# Editing a nanobody against Group-specific protein

The target is Group-specific protein.

Target sequence: MIKVEIDEIEVRRMYLEKLKEKMKEVESELVFWDSKELMRRTCMCWNTIQDKFFFDPRFPKFKVGGKWYFPTKETREFLIEWLYEQPRY

Starting nanobody, numbered sequentially along the chain: EVQLVESGGRLVRTGGSLRLSCAASGLTVSTNTMSWFRQAPGKEREVVADIFPKKGGTWHADFVKGRFTISRDNAKNTVYLQMNSLKPEDTAVYYCAREKPGDPDEYDHWGQGTQVTVSS

Predicted complex (target, then binder):
């Protein structure tokens, strides 16, 4: 009878390699967005952003060196909450 | 042709007050984001305050909050910077600028600047 054994060391190595790939993807996530990224992520032009939510007190916006920056996690959370508050037609 | 002309910069003592003016022509201040910047000798230019179109309000940098107030007069097409409780660290050339429409990180028009000097 032929017995096929799974090499536990090789399986562990494969899992570690996959984990490293996922960690590299996480490390490449933007920590914050600039205004261009905000426009890209929302599919809105700047005038729409200003009209809809830019001045909402809950919107986390920071001006650094003459440019606007938006922390990624808090901005995503705000945008989803804000979107669910809009009228549904 | 767009022109921004700053005025009102002068020598003042610490704790004093001063109002800067930015007269605009070729654009309407009420429909544009207008900003004040400053540049001290040997330092990079830094944003001081913004005034947003229509009812968008204002924003002030933390280092001037409570001391400086940006405003505008739509009839005179002029933006102001009221500066109170002035410190020697406020010594700089102050510039008025218009944010490029549709691009909040770009400024396409600048004034020549007005010198503010705060003596101890």
């Amino acid at each position: 009878m032929i017995k096929v054994e799974i090499d536990e060391i090789e399986v562990r190595r494969m899992y570690l390699e996959k984990l490293k790939e996922k960690m590299k993807e996480v490390e490449s996530e933007l920590v914050f967005w600039d205004s261009k990224e905000l426009m890209r992520r929302t599919c809105m032009c700047w005038n729409t952003i200003q009209d809809k939510f830019f001045f909402d007190p809950r919107f986390p916006k920071f001006k650094v060196g003459g440019k606007w920056y938006f922390p990624t996690k808090e901005t995503r959370e705000f945008l989803i909450e804000w979107l669910y508050e809009q009228p549904r037609y | 042709e767009v022109q921004l002309v700053e005025s009102g910069g002068r020598l003042v003592r610490t704790g004093g007050s001063l109002r800067l003016s930015c007269a605009a022509s070729g654009l309407t201040v009420s429909t544009n984001t207008m900003s004040w910047f400053r540049q001290a000798p040997g330092k990079e230019r830094e944003v001081v305050a913004d005034i947003f179109p229509k009812k968008g309000g204002t924003w002030h940098a933390d280092f001037v909050k409570g001391r400086f107030t940006i405003s505008r007069d739509n009839a005179k097409n002029t933006v102001y910077l009221q500066m109170n409780s002035l410190k020697p660290e406020d010594t700089a050339v102050y510039y008025c600028a218009r944010e490029k429409p549709g691009d909040p990180d770009e400024y396409d028009h600048w004034g020549q600047g007005t010198q503010v000097t705060v003596s101890s």

Every structure and every shift in binding here comes from computation, not measurement.

## Round 1: F52V and D105W

The binder bearing F52V and D105W is predicted to underperform the parent sequence. The binder's Phe52, in CDR2, rests against target Phe54 and Phe55. Its Asp105, in CDR3, lies against target Lys67 and hydrogen-bonds to target Ser35 and the Trp68 backbone.

The variant cannot be placed reliably. Valine probably gives up aromatic packing while tryptophan crowds a polar site, but we cannot separate their effects. Neither edit is kept.

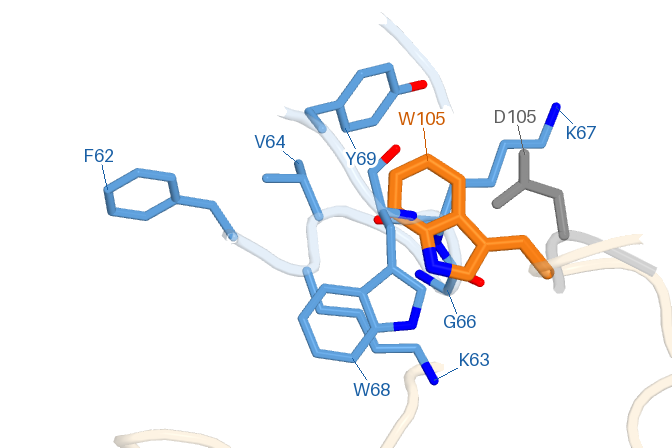
D105W laid onto the parent's pose near target Lys63, Lys67 and Trp68, with the old side chain gray, the new one orange and target residues blue. Dashes in these pictures mark polar contacts in a single prediction; the text goes by what most predictions agree on, which may be fewer bonds.

## Round 2: P101K

P101K versus the parent sequence is a tie in predicted binding. Neither proline nor lysine at this CDR3 position holds a contact with the target. The binder's framework Val47 loses touch with target Lys63, apparently at little cost. Pro101 stays.

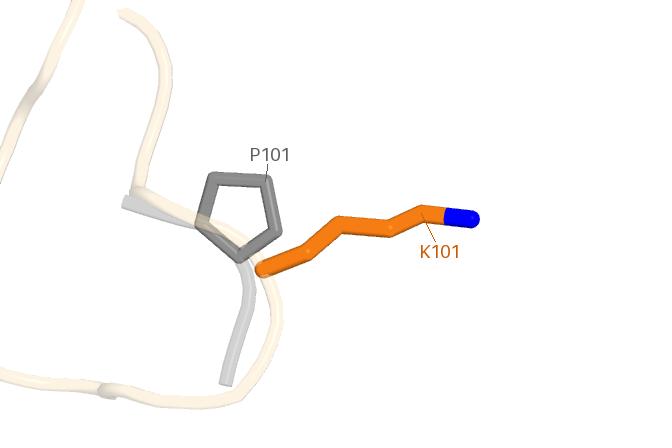
P101K, with no target residue near enough to draw.

## Round 3: K100R

Binding-wise, the K100R variant is predicted to be unchanged. The edit preserves a positive charge in CDR3, and neither side chain steadily engages the target. The binder's Pro104 picks up a contact with target Met39 without evident benefit, and Lys100 stays.

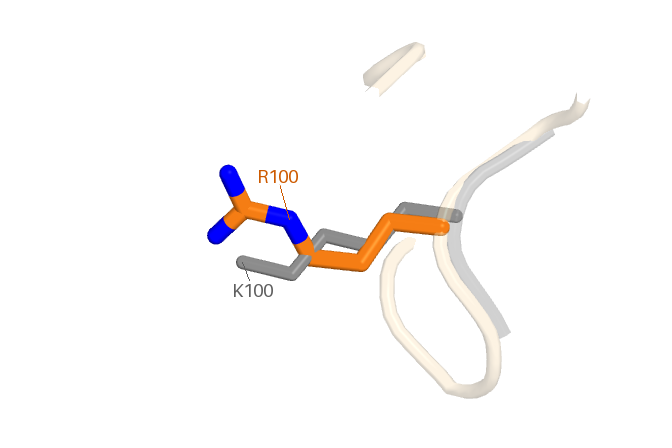
K100R, with no target residue within drawing range.

## Round 4: G57S and D103I

If we introduce G57S and D103I, we see tighter predicted binding. In CDR2, Gly57 has no lasting contact, whereas serine reaches target Phe55. In CDR3, Asp103 only grazes target Lys36, and isoleucine finds no steady partner. The binder's Pro104 also gains target Met39.

The serine's packing is a plausible explanation, since the Met39 contact brings no evident gain in round 3, but neither edit is tested alone. Both enter the parent sequence.

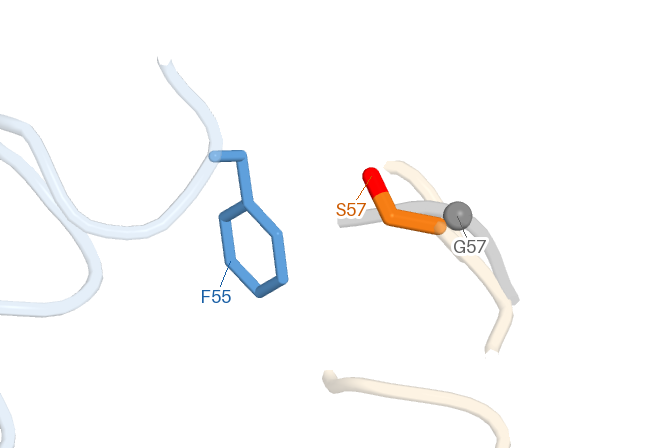
G57S beside target Phe55.

## Round 5: D50Y and E106K

What D50Y and E106K do to predicted binding is weaken it sharply. The binder's Asp50, in CDR2, forms a salt bridge with target Lys63, while its Glu106, in CDR3, brushes target Lys36.

No dependable pose emerges. Each edit removes a negative charge near a target lysine, one adding bulk and the other a positive charge, so poorer charge matching is a reasonable guess. Both are dropped.

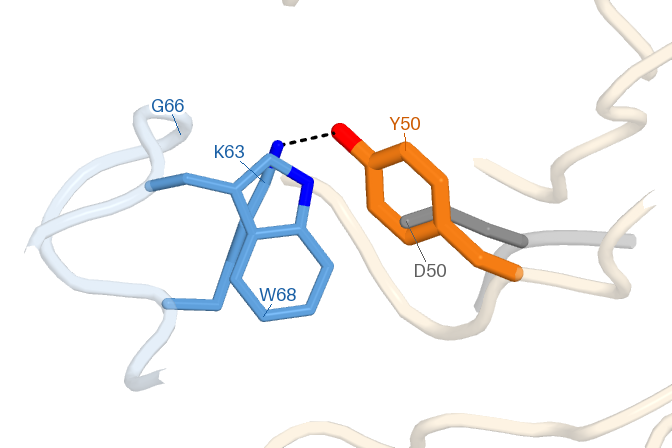
D50Y with target Lys63, Gly66 and Trp68.

## Round 6: K54G

The binder bearing K54G is predicted to perform like the parent sequence. Its Lys54, in CDR2, forms a salt bridge with Asp51 on a target helix, and glycine leaves nothing in its place. That ion pair seems to contribute little, as is common when water competes for the charges. The edit is not adopted.

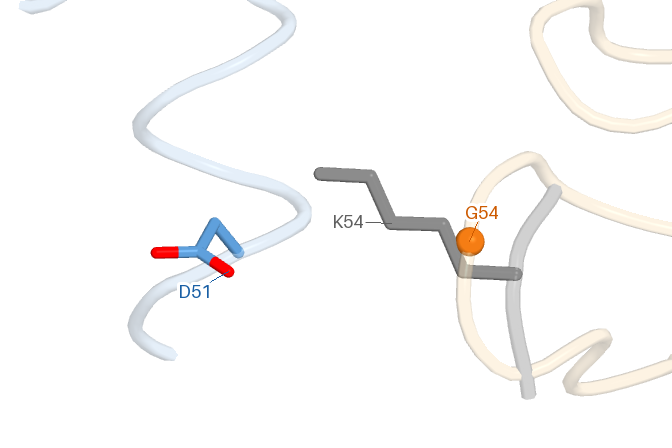
K54G near target Asp51.

## Round 7: D50T

With D50T set against the parent sequence, the predicted advantage goes to the parent. Neutral threonine cannot keep the salt bridge to target Lys63 and scarcely reaches it. The binder's Asp105 pairs with that lysine instead, apparently without making up the loss. Unlike the bridge in round 6, this one seems to matter, and Asp50 stays.

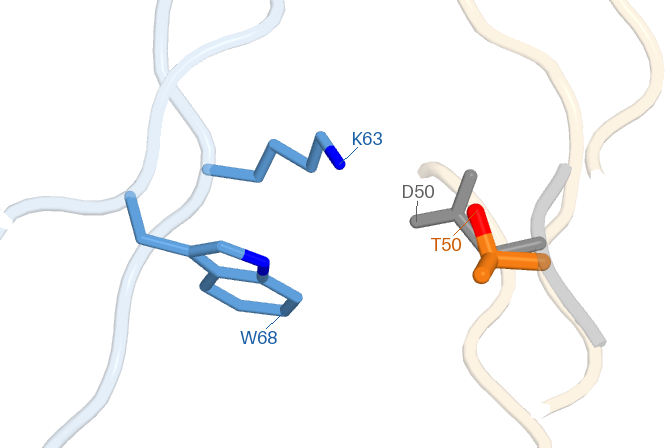
D50T beside target Lys63 and Trp68.

## Round 8: F52I and P104F

In predicted binding, the variant with F52I and P104F is badly impaired. The binder's Phe52 lies against target Phe54 and Phe55, and its Pro104, in CDR3, nestles among the target's helical residues Ser35, Met39 and Trp46.

There is no trustworthy pose to inspect. Phenylalanine may be too large for the proline's site, and isoleucine may cover the target's rings poorly. Neither edit is carried forward.

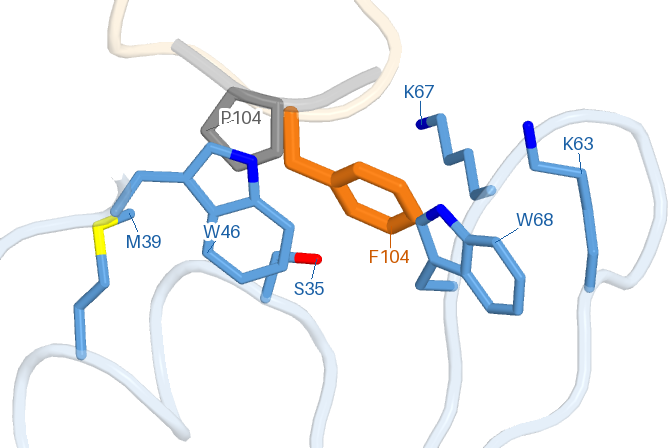
P104F laid onto the parent's pose, among target residues including Ser35, Met39, Trp46 and Trp68.

## Round 9: D105V

If we introduce D105V, we see looser predicted binding. Valine still leans on target Lys67, but the hydrogen bonds to target Ser35 and the Trp68 backbone are gone. I infer that this position needs a hydrogen-bond acceptor as well as packing. The parent sequence stands.

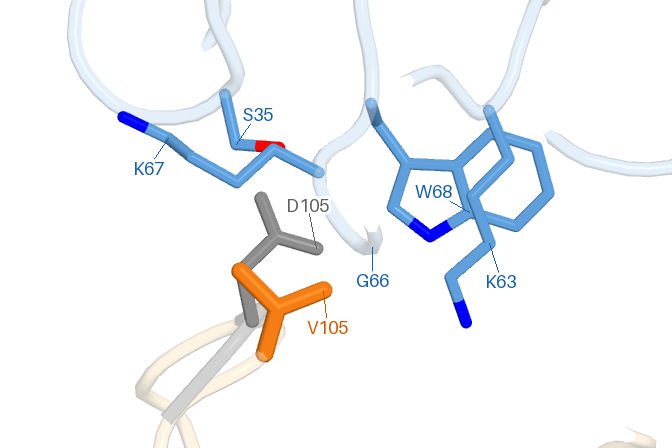
D105V near target Ser35, Lys67 and Trp68.

## Round 10: F52I and D105E

What F52I and D105E do to modelled binding is weaken it. The binder's Ile52 retains target Phe55 but loses target Phe54. Its Glu105 preserves the aspartate's hydrogen bonds and contact with target Lys67, and adds packing against target Trp68.

The contacts cast suspicion on the isoleucine, although this pair alone cannot settle the matter. The variant is set aside.

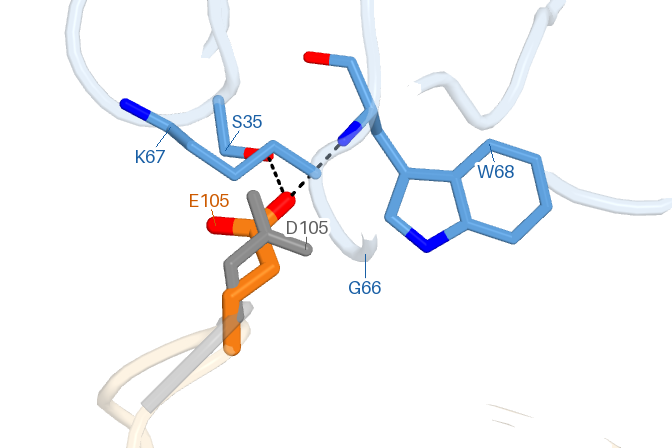
D105E with target Ser35, Gly66, Lys67 and Trp68.

## Round 11: K54V

The binder bearing K54V is expected to perform much like the parent sequence. Valine trades the salt bridge with target Asp51 for packing against target Gln50, Asp51 and Phe55, while the binder's Phe52 slips off target Phe54. Lysine, glycine and valine all fare alike, so binder position 54 looks tolerant. Lysine remains.

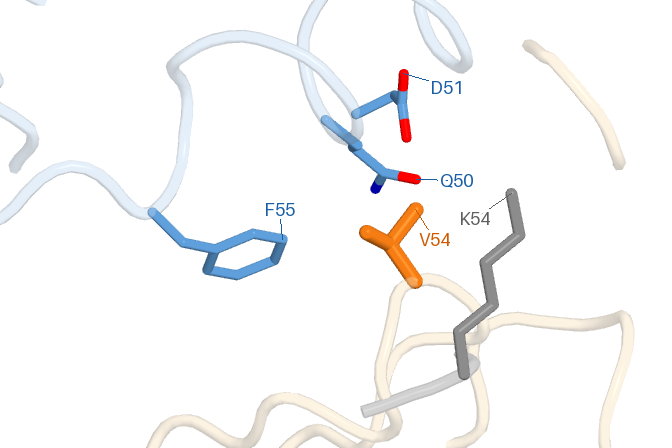
K54V beside target Gln50, Asp51 and Phe55.

## Round 12: D105E

With D105E alone against the parent sequence, the predicted advantage goes to the variant. Glutamate keeps the hydrogen bonds to target Ser35 and the Trp68 backbone, along with the contact to target Lys67. Its extra methylene probably helps by allowing the new packing against target Trp68. Glu105 joins the parent sequence.

This identifies F52I as the liability in round 10. The binder's Phe52 loses target Phe54 here too, so that lost contact alone does not explain the cost of isoleucine.

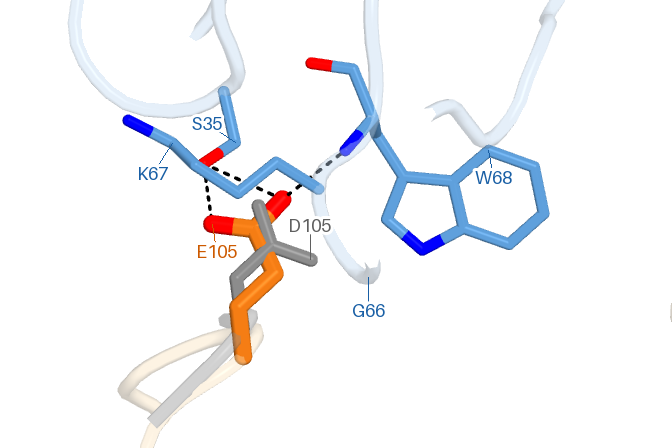
D105E among target Ser35, Gly66, Lys67 and Trp68.

## Round 13: E99R

Binding-wise, the E99R variant is predicted to be severely impaired. The binder's Glu99, in CDR3, only skims target Trp46, yet with arginine the complex has no reliable arrangement. So faint a contact does not explain so large a loss. The longer, oppositely charged side chain may crowd the interface or disturb the loop. Glu99 stays.

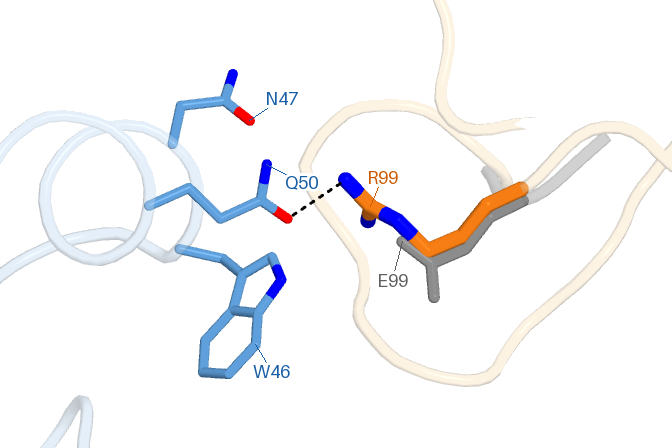
E99R near target Trp46, Asn47 and Gln50.

## Round 14: P104D and E105D

If we introduce P104D and E105D, we see much looser predicted binding. The binder's Pro104 sits against target Ser35, Met39 and Trp46, and its Glu105 spans target Ser35, Lys67 and Trp68. The variant cannot be positioned with confidence.

Reverting to Asp105 merely restores the parent from round 4, which is modelled in place on the target, so the further damage points to P104D. A charge is probably unwelcome against methionine and tryptophan. Both edits are discarded.

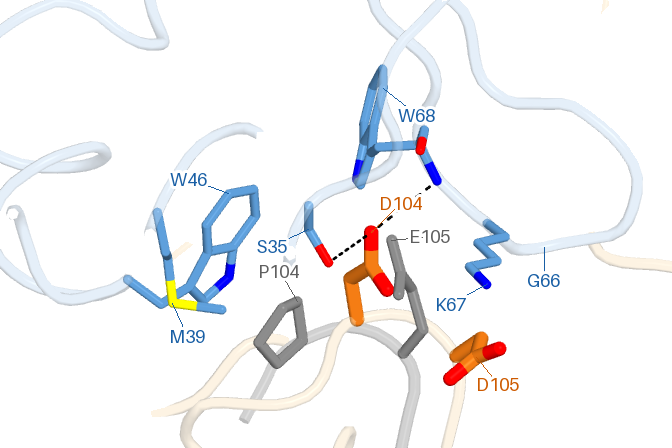
P104D and E105D near target Ser35, Met39, Trp46, Lys67 and Trp68.

## Round 15: P104L

What P104L does to predicted binding is weaken it greatly. Leucine keeps target Trp46 but loses target Ser35 and Met39, so being hydrophobic is apparently not enough. Together with the phenylalanine and aspartate variants, this suggests that proline's compact ring, its restraint on the CDR3 backbone, or both are important. Pro104 stays.

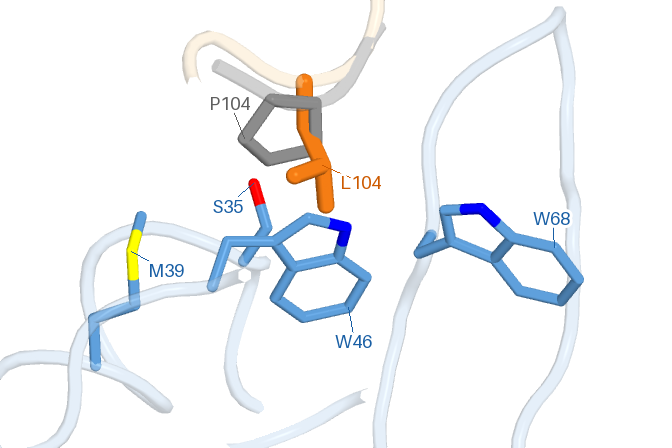
P104L with target Ser35, Met39, Trp46 and Trp68.

## Round 16: T33V

The binder bearing T33V is predicted to outperform the parent sequence. At this CDR1 position, threonine and valine alike make only glancing contact with target Gln50. The difference appears at the binder's Phe52, which regains target Phe54 and adds target Trp46 and Gln50.

Swapping a hydroxyl for a methyl may give that ring a more hydrophobic neighbor and help seat it against the target. Val33 is carried forward.

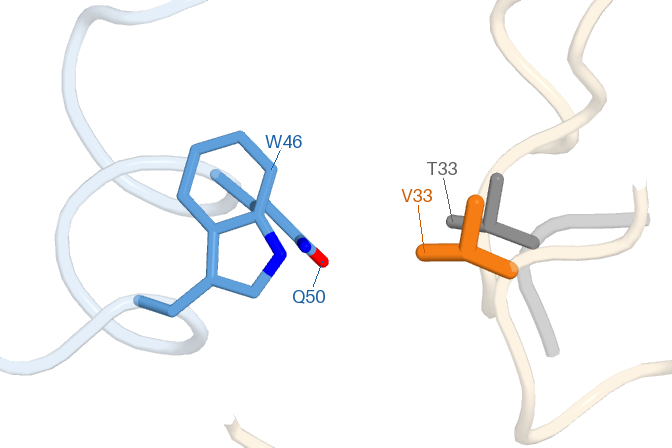
T33V near target Trp46 and Gln50.

## Round 17: E105Y

With E105Y against the parent sequence, the predicted advantage goes to the parent by a wide margin. The binder's Glu105 hydrogen-bonds to target Ser35 and the Trp68 backbone, while the tyrosine variant yields no credible pose. A bulky, neutral ring probably cannot reproduce the carboxylate's geometry, consistent with the tryptophan variant in round 1. Glu105 stays.

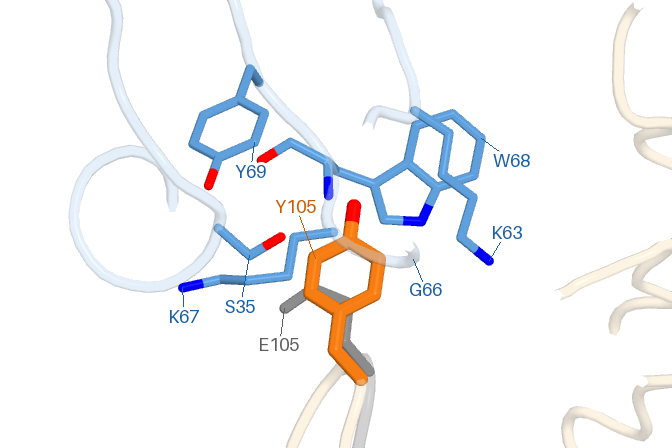
E105Y laid onto the parent's pose near target Ser35, Lys63, Lys67 and Trp68.

## The final design

The best design carries T33V, G57S, D103I and D105E. It is predicted to bind far better than the starting nanobody, with moderate confidence in the modelled interface.

Final sequence: EVQLVESGGRLVRTGGSLRLSCAASGLTVSTNVMSWFRQAPGKEREVVADIFPKKGSTWHADFVKGRFTISRDNAKNTVYLQMNSLKPEDTAVYYCAREKPGIPEEYDHWGQGTQVTVSS

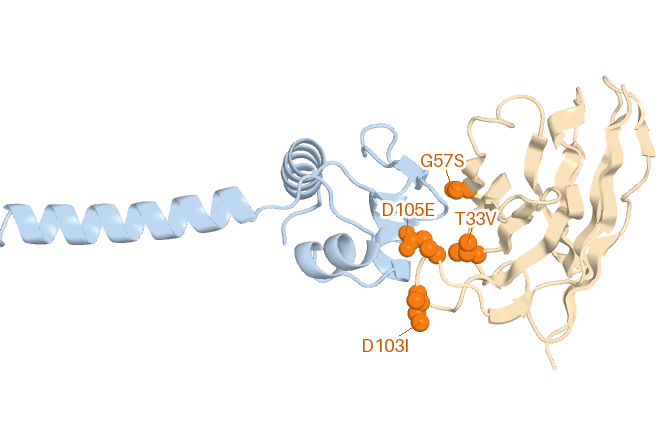
The final complex, with the target pale blue, the binder pale orange and the side chains that differ from the start as orange spheres.

## What this target wants from a binder

The predictions favor acidic side chains facing the target's strands. The binder's Asp50 pairs with target Lys63, supported by packing from its Val47 and Trp59. At binder position 105, glutamate does best, hydrogen-bonding to target Ser35 and the Trp68 backbone while lying against target Lys67 and Trp68.

Against the target's helices and aromatic loop, they favor closely fitted rings: binder Pro104 on target Ser35, Met39 and Trp46, and binder Phe52 on target Trp46, Gln50, Phe54 and Phe55, apparently helped by binder Val33. The binder's Glu99, which hydrogen-bonds to target Trp46 in the final model, is worth retaining. Its Ser57 and Ile103 are supported only as a pair.

On the binder, the predictions argue against removing the carboxylate at 50 or 105, replacing Pro104, putting a branched aliphatic residue at 52, or placing arginine at 99. The edits tried at binder positions 54, 100 and 101 make little difference to predicted binding.